# Substitutions in a nanobody against a Chloroflexota protein

Our target was the Colicin D immunity protein domain-containing protein from Chloroflexota.

Target sequence: MEFSCDDLVSAIAEHLAGRLSRKQLAAWAFDRFYELEQGEIIVPPEEEAVIRDALDDLMFADDAPFVLSEGELRQLMERLAQV

Starting nanobody, numbered sequentially rather than by an antibody scheme: QVQLVESGGGLVQAGGSLRLSCAASGRTKSLLVMGWYRQAPGKQRELVAAITILGDTGYGDFVKGRFTISRGNAKNTVYLQMNSLSVEDTAVYYCAASNSLLTPDERGDPSAYSYWGQGTQVTVSS

Here is the predicted structure of the unmutated complex.
Amino acid sequence: MEFSCDDLVSAIAEHLAGRLSRKQLAAWAFDRFYELEQGEIIVPPEEEAVIRDALDDLMFADDAPFVLSEGELRQLMERLAQV
Amino acid sequence: QVQLVESGGGLVQAGGSLRLSCAASGRTKSLLVMGWYRQAPGKQRELVAAITILGDTGYGDFVKGRFTISRGNAKNTVYLQMNSLSVEDTAVYYCAASNSLLTPDERGDPSAYSYWGQGTQVTVSS
Repeated sequence: MEFSCDDLVSAIAEHLAGRLSRKQLAAWAFDRFYELEQGEIIVPPEEEAVIRDALDDLMFADDAPFVLSEGELRQLMERLAQV
Repeated sequence: QVQLVESGGGLVQAGGSLRLSCAASGRTKSLLVMGWYRQAPGKQRELVAAITILGDTGYGDFVKGRFTISRGNAKNTVYLQMNSLSVEDTAVYYCAASNSLLTPDERGDPSAYSYWGQGTQVTVSS
């Protein structure tokens, strides 16, 4: 199963648009992180480090003090879009 | 590489309508802003419409409610519905895109966009 930076951008955009809660985004990110660790999803090699860092940040972002602000999420989307 | 491909241009009578489409192809990065610019002979390129991945839109002043930009269901696709066309709308229409979430001012600045289509001619006859 292929997974890329585009999937992360889409998920963050859904959250910022109000269609996905902070808790749902974090749970989604945890599931993708686990699948990546188990070899169940494949990422482009050049995107792997950025994807792992992004999933790590997102899967903890449903609870203080790890909550990411709207501005931080926008910056993350931009980094992901430029890989 | 990201390649932007426009379609839907052509000849239309004044008062008529056209719908332009733009799709990204090739190795696709996420395009956070997509939009349309136009250039008539002897004039500078000018913003027609832009839309962000979050759904925010902006239009050039000359549009005056006649045109609507929308994102398609497919990733990195944008449409421009053009109604009530007049001879002054005759131009080459270019799709443009950015990997950055441009401010409203930047959306109207052609230098802020990294990707451009080859353009599609729209000709409005009287």

Every structure here, and every gain, loss or tie, was computed rather than measured.

## N99→S

We began with N99→S in the nanobody's CDR3, where the asparagine only grazed target E78, A81 and Q82. Versus the starting design, this variant was predicted to bind about equally well. Serine brushed the same residues, so probably little depended on this side chain. We kept N99.

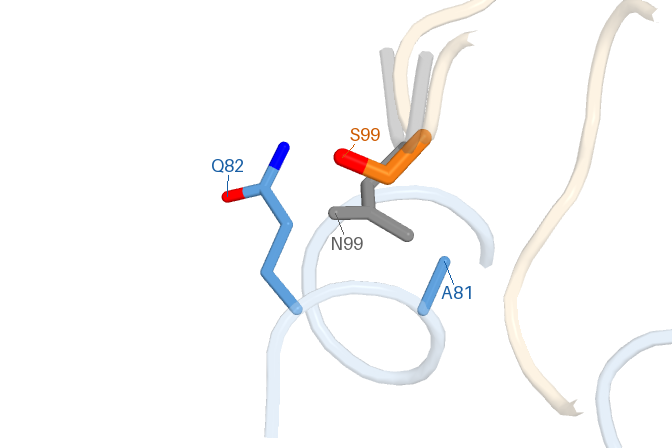
N99→S beside target A81 and Q82, with the old side chain gray, the new one orange and target residues blue. Each close-up shows one of several predicted models, with close polar atoms joined by dashes; the text follows the consensus of the predictions, so the two can differ.

## D56→E

Next came D56→E in CDR2, where the aspartate had no lasting contact with the target. With this substitution, predicted affinity climbed. Glutamate formed a salt bridge with target R74, presumably because its extra methylene brought the charge within reach. This variant became the running best.

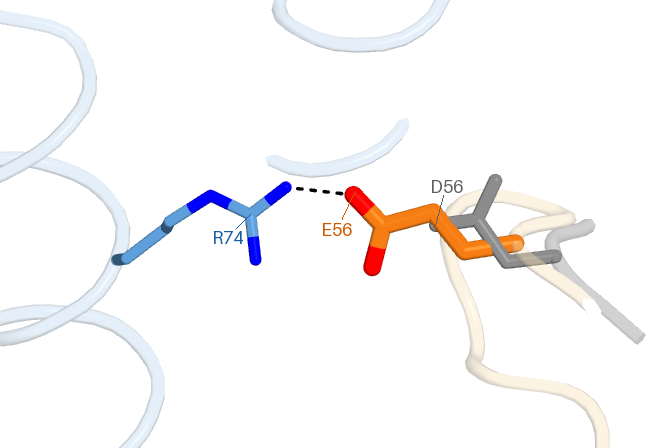
D56→E with target R74.

## L54→K

Nearby in CDR2, L54→K replaced a leucine resting against target A13 and L16. In the model, it appeared to impair binding severely. No reliable pose emerged, but a likely explanation was the cost of putting a charge on a nonpolar patch.

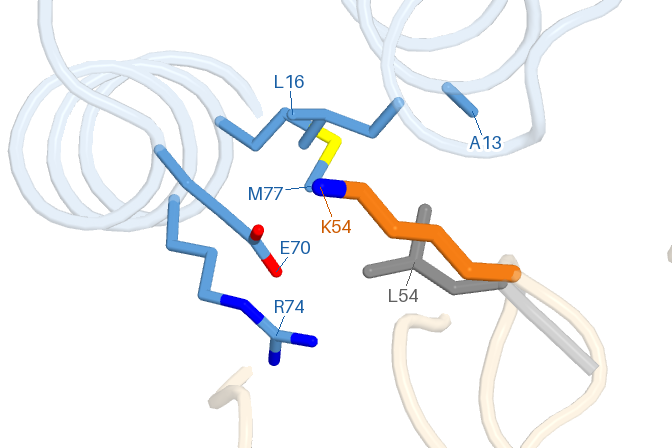
L54→K laid onto the earlier pose, with target A13, L16, E70, R74 and M77.

## L54→I

What about L54→I, changing that same leucine on target A13 and L16 to its isomer? Versus the running best, it was predicted to bind better. Isoleucine settled against target L16, A17 and M77, while binder K29 gained packing and a backbone hydrogen bond at target V83. The β-branched shape apparently suited this hydrophobic surface, and we carried I54 forward with E56.

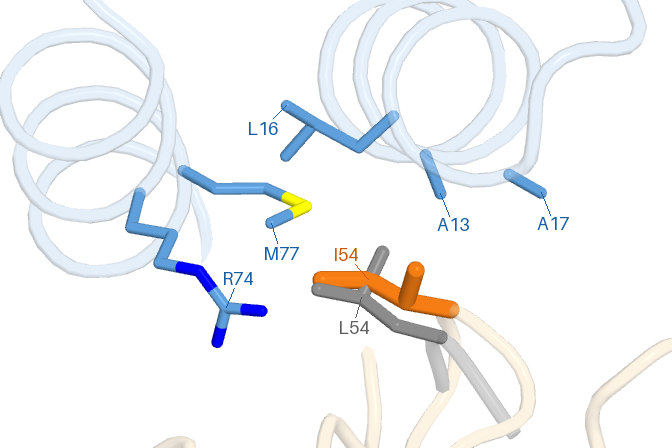
L54→I among target A13, L16, A17, R74 and M77.

## E56→H

E56→H replaced the binder glutamate that paired with target R74 while lying near the similarly charged E70. Here, computed affinity fell sharply. The variant could not be placed with confidence. Histidine, being mostly neutral, probably gave up an attraction that had outweighed any repulsion from E70.

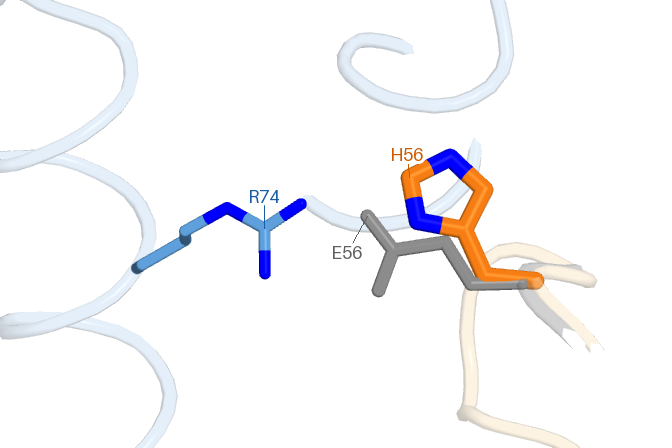
E56→H laid onto the earlier pose, with target R74.

## L101→R

In CDR3, L101→R changed a leucine that lay against target R74 and E78 and hydrogen-bonded to E78 through its backbone. Once modeled, it appeared to weaken binding greatly. There was no dependable pose to inspect, though a positive charge beside R74 plausibly disrupted the packing.

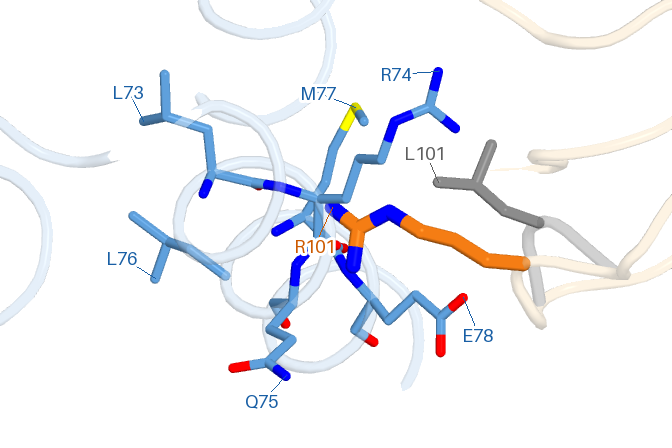
L101→R laid onto the earlier pose, with target R74, M77, E78 and their neighbors.

## E56→Y

Back in CDR2, E56→Y exchanged the partner of target R74 for an aromatic residue. Versus the running best, it was predicted to bind far worse. Tyrosine merely skimmed target E70 and R74. Elsewhere, binder K75 gained a salt bridge to target D6, and binder R107 moved clear of R74, but apparently neither made up for losing the glutamate.

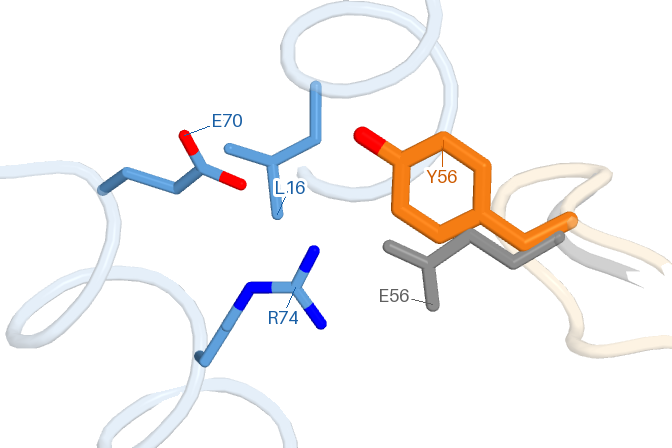
E56→Y with target L16, E70 and R74.

## S30→N

S30→N took us to CDR1, where serine touched target V9 and hydrogen-bonded to D6 through both backbone and side chain. With this change, expected affinity slipped. Asparagine instead leaned on target A81 and bonded to its backbone, and binder K29 lost hold of target V83. The larger amide probably could not reproduce serine's close fit at D6.

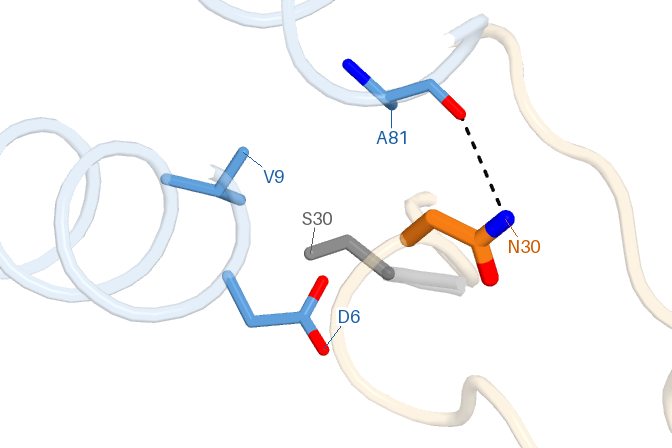
S30→N with target D6, V9 and A81.

## N99→D

N99→D introduced a charge where CDR3 lightly brushed target A81 and Q82. In the model, it appeared to leave binding essentially unaffected, and aspartate remained just as peripheral. Binder K29 and K75 gained salt bridges to target E47 and D6, respectively, while packing against target V83 and V9 was lost. Those shifts may have canceled out, and we kept N99.

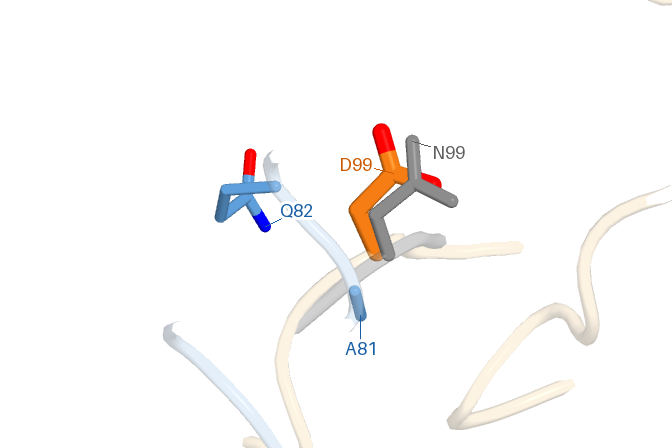
N99→D beside target A81 and Q82.

## R27→K

R27→K altered a CDR1 arginine that formed a salt bridge with target E46. Versus the running best, it was predicted to bind about as well. Lysine found no stable partner, and binder K29 stopped packing against target V83, suggesting that neither contact contributed much. R27 stayed.

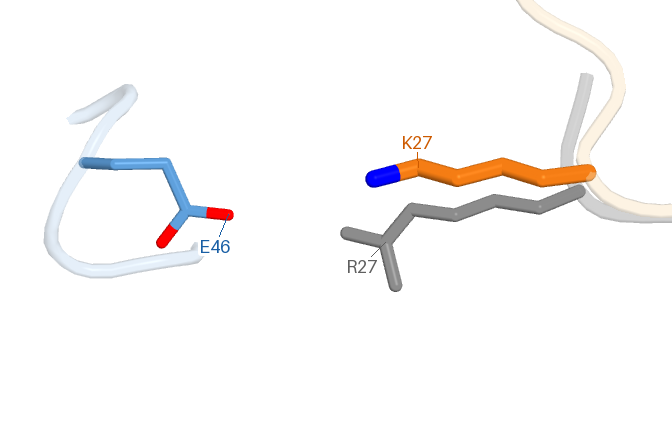
R27→K with target E46.

## K29→V and I54→L

This variant combined K29→V with I54→L. Binder K29 had touched target V83 and hydrogen-bonded to the backbone of Q82 and V83, while I54 had rested on target L16, A17 and M77. With both substitutions made, predicted affinity plunged. No convincing pose remained. Valine could not make lysine's hydrogen bonds, and leucine had already trailed isoleucine, so both may have contributed.

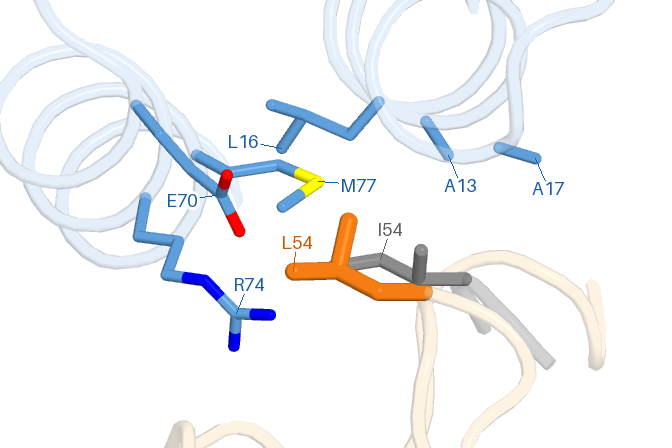
I54→L laid onto the earlier pose, with target A13, L16, A17, E70, R74 and M77.

## K29→R and S100→R

K29→R changed that same lysine at target Q82 and V83, while S100→R replaced a CDR3 serine hydrogen-bonded to Q82. Modeled together, they appeared to enhance binding. R29 formed salt bridges with target D6 and E47 and lay against A81, whereas R100 only grazed E78 and Q82. The contacts pointed toward R29, whose broad guanidinium group could span neighboring acids, but neither substitution was tested alone. Both entered the running best.

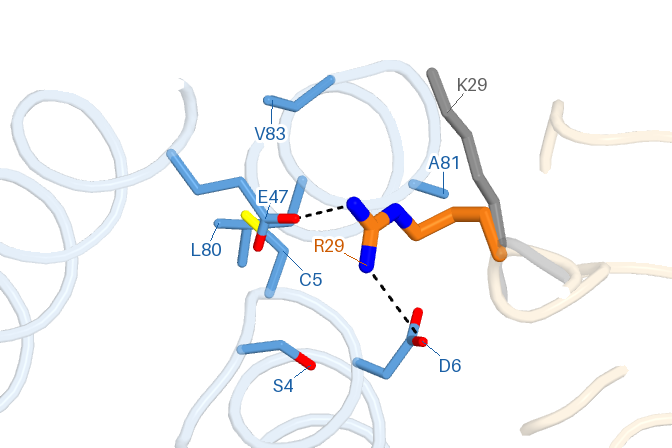
K29→R with target D6, E47, A81, V83 and their neighbors.

## S30→D

S30→D replaced the binder serine that was still hydrogen-bonded to target D6. Versus the running best, it was predicted to bind much worse. The model found no trustworthy pose, plausibly because a hydrogen-bond donor had become a negative charge facing another one.

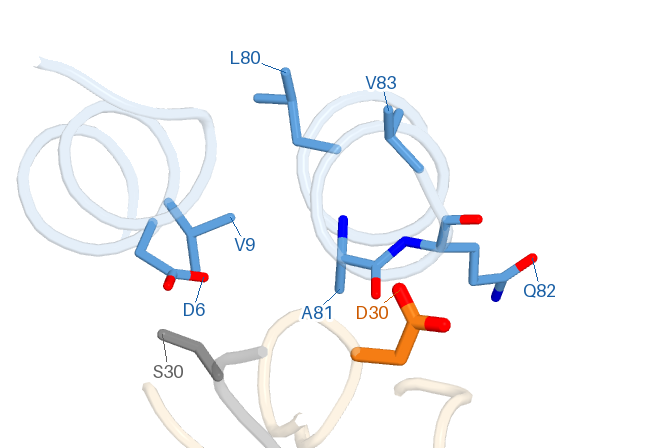
S30→D laid onto the earlier pose, with target D6, V9 and L80 through V83.

## R29→I

R29→I exchanged the binder arginine that engaged target D6, E47 and A81. With isoleucine there, computed affinity dropped. The nanobody adopted a different pose, and I29 made no consistent contact. That supported the idea that arginine's charge and reach mattered.

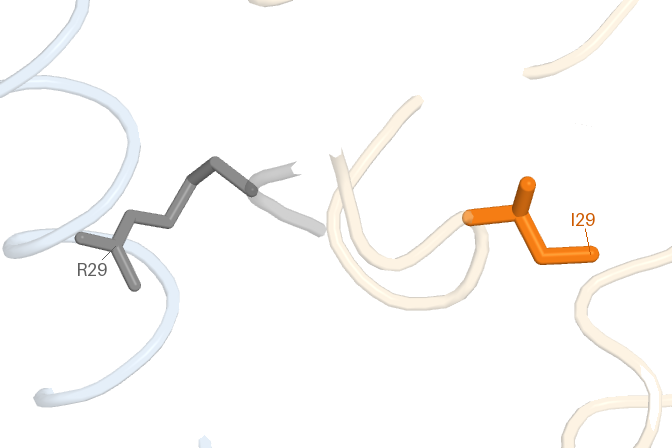
R29→I, with the earlier binder laid onto the new pose.

## R29→K and L101→A

Then came R29→K, at the binder's contact with target D6, E47 and A81, together with L101→A, at its contact with R74 and E78. In the model, the pair appeared to impair binding. Lysine touched A81 and Q82 and bonded to the Q82 backbone, without arginine's salt bridges. Alanine kept the R74 contact and the backbone hydrogen bond but no longer packed against E78, which binder R100 now met with packing and a salt bridge. Either substitution could have been responsible.

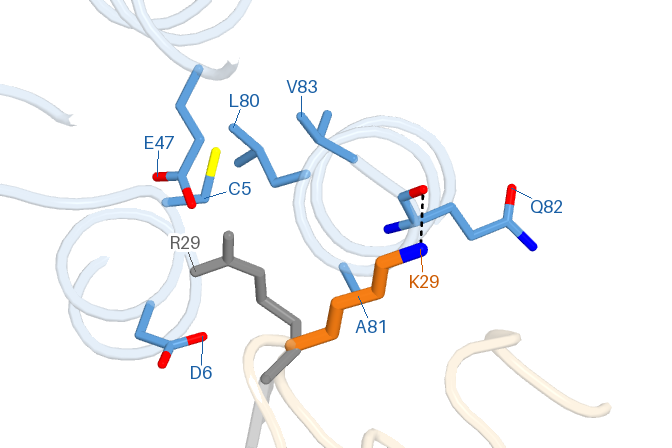
R29→K with target D6, E47, A81, Q82 and their neighbors.

## I54→F

I54→F put an aromatic ring where the binder's isoleucine met target L16, A17 and M77. Versus the running best, it was expected to bind far worse. Phenylalanine still packed, against target A13, L16, R74 and M77, but CDR1 rearranged. Binder S30 lost its hydrogen bonds to target D6, and the backbones of T28 and R29 took over. The bulkier ring may have nudged the whole nanobody out of its favored position.

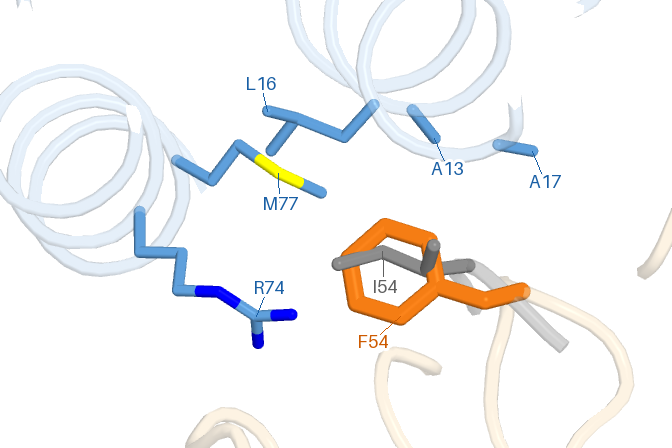
I54→F among target A13, L16, A17, R74 and M77.

## R29→V and I54→L

R29→V replaced the binder's contact with target D6, E47 and A81, and I54→L altered its contact with L16, A17 and M77. With the pair in place, predicted affinity fell steeply. No pose was credible. Lost salt bridges and a poorer hydrophobic fit were plausible causes, though we could not separate them.

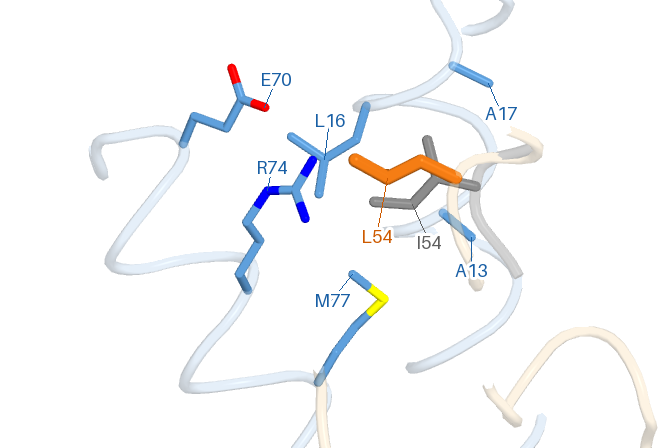
I54→L laid onto the earlier pose, near target A13, L16, A17, E70, R74 and M77.

## I54→K and L101→R

I54→K and L101→R changed the binder residues lying on target L16, A17 and M77, and on R74 and E78, respectively. Modeled together, they appeared to damage binding badly, leaving no reliable pose. Each charged residue had already fared poorly alone, probably because both sites favored nonpolar packing.

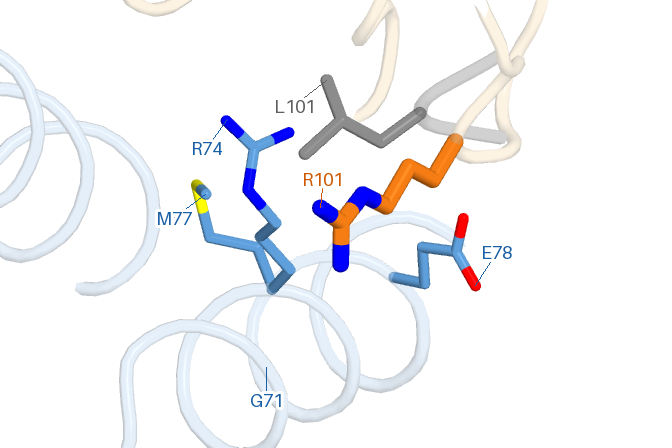
L101→R laid onto the earlier pose, with target G71, R74, M77 and E78.

## K29→R, L54→I, D56→E and S100→R together

The best design overall carried these four substitutions. It was predicted to bind far better than the start, with a confidently modeled interface.

Final sequence: QVQLVESGGGLVQAGGSLRLSCAASGRTRSLLVMGWYRQAPGKQRELVAAITIIGETGYGDFVKGRFTISRGNAKNTVYLQMNSLSVEDTAVYYCAASNRLLTPDERGDPSAYSYWGQGTQVTVSS

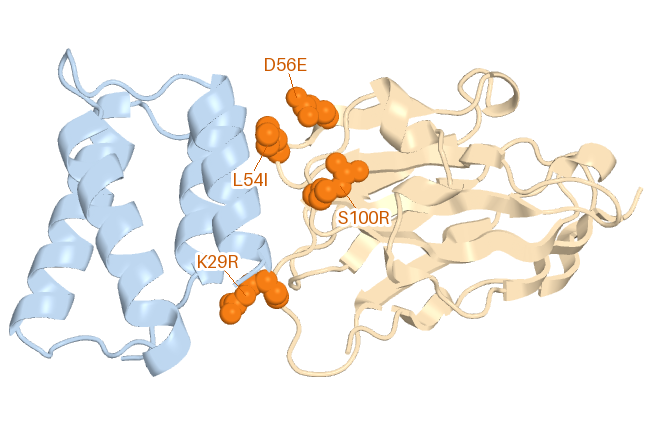
The final complex, with the target pale blue, the binder pale orange and side chains that differ from the start as orange spheres.

So what did this target want from a binder? In CDR1, the predictions favored arginine at 29, reaching target D6 and E47, and a small serine at 30, hydrogen-bonding to D6. In CDR2, they favored isoleucine at 54, against target L16, A17 and M77, and glutamate at 56, long enough to reach R74. In CDR3, they favored leucine at 101, lying along target R74 and E78.

Binder L32 and I53 added packing, and framework K75 paired with target D6, but none of these was varied. Binder positions 27 and 99 tolerated the substitutions tried, and the value of R100 remained unresolved.

The predictions argued against positive charge at binder positions 54 and 101, phenylalanine at 54, asparagine or aspartate at 30, a short hydrophobic residue at 29, and giving up the acid at 56.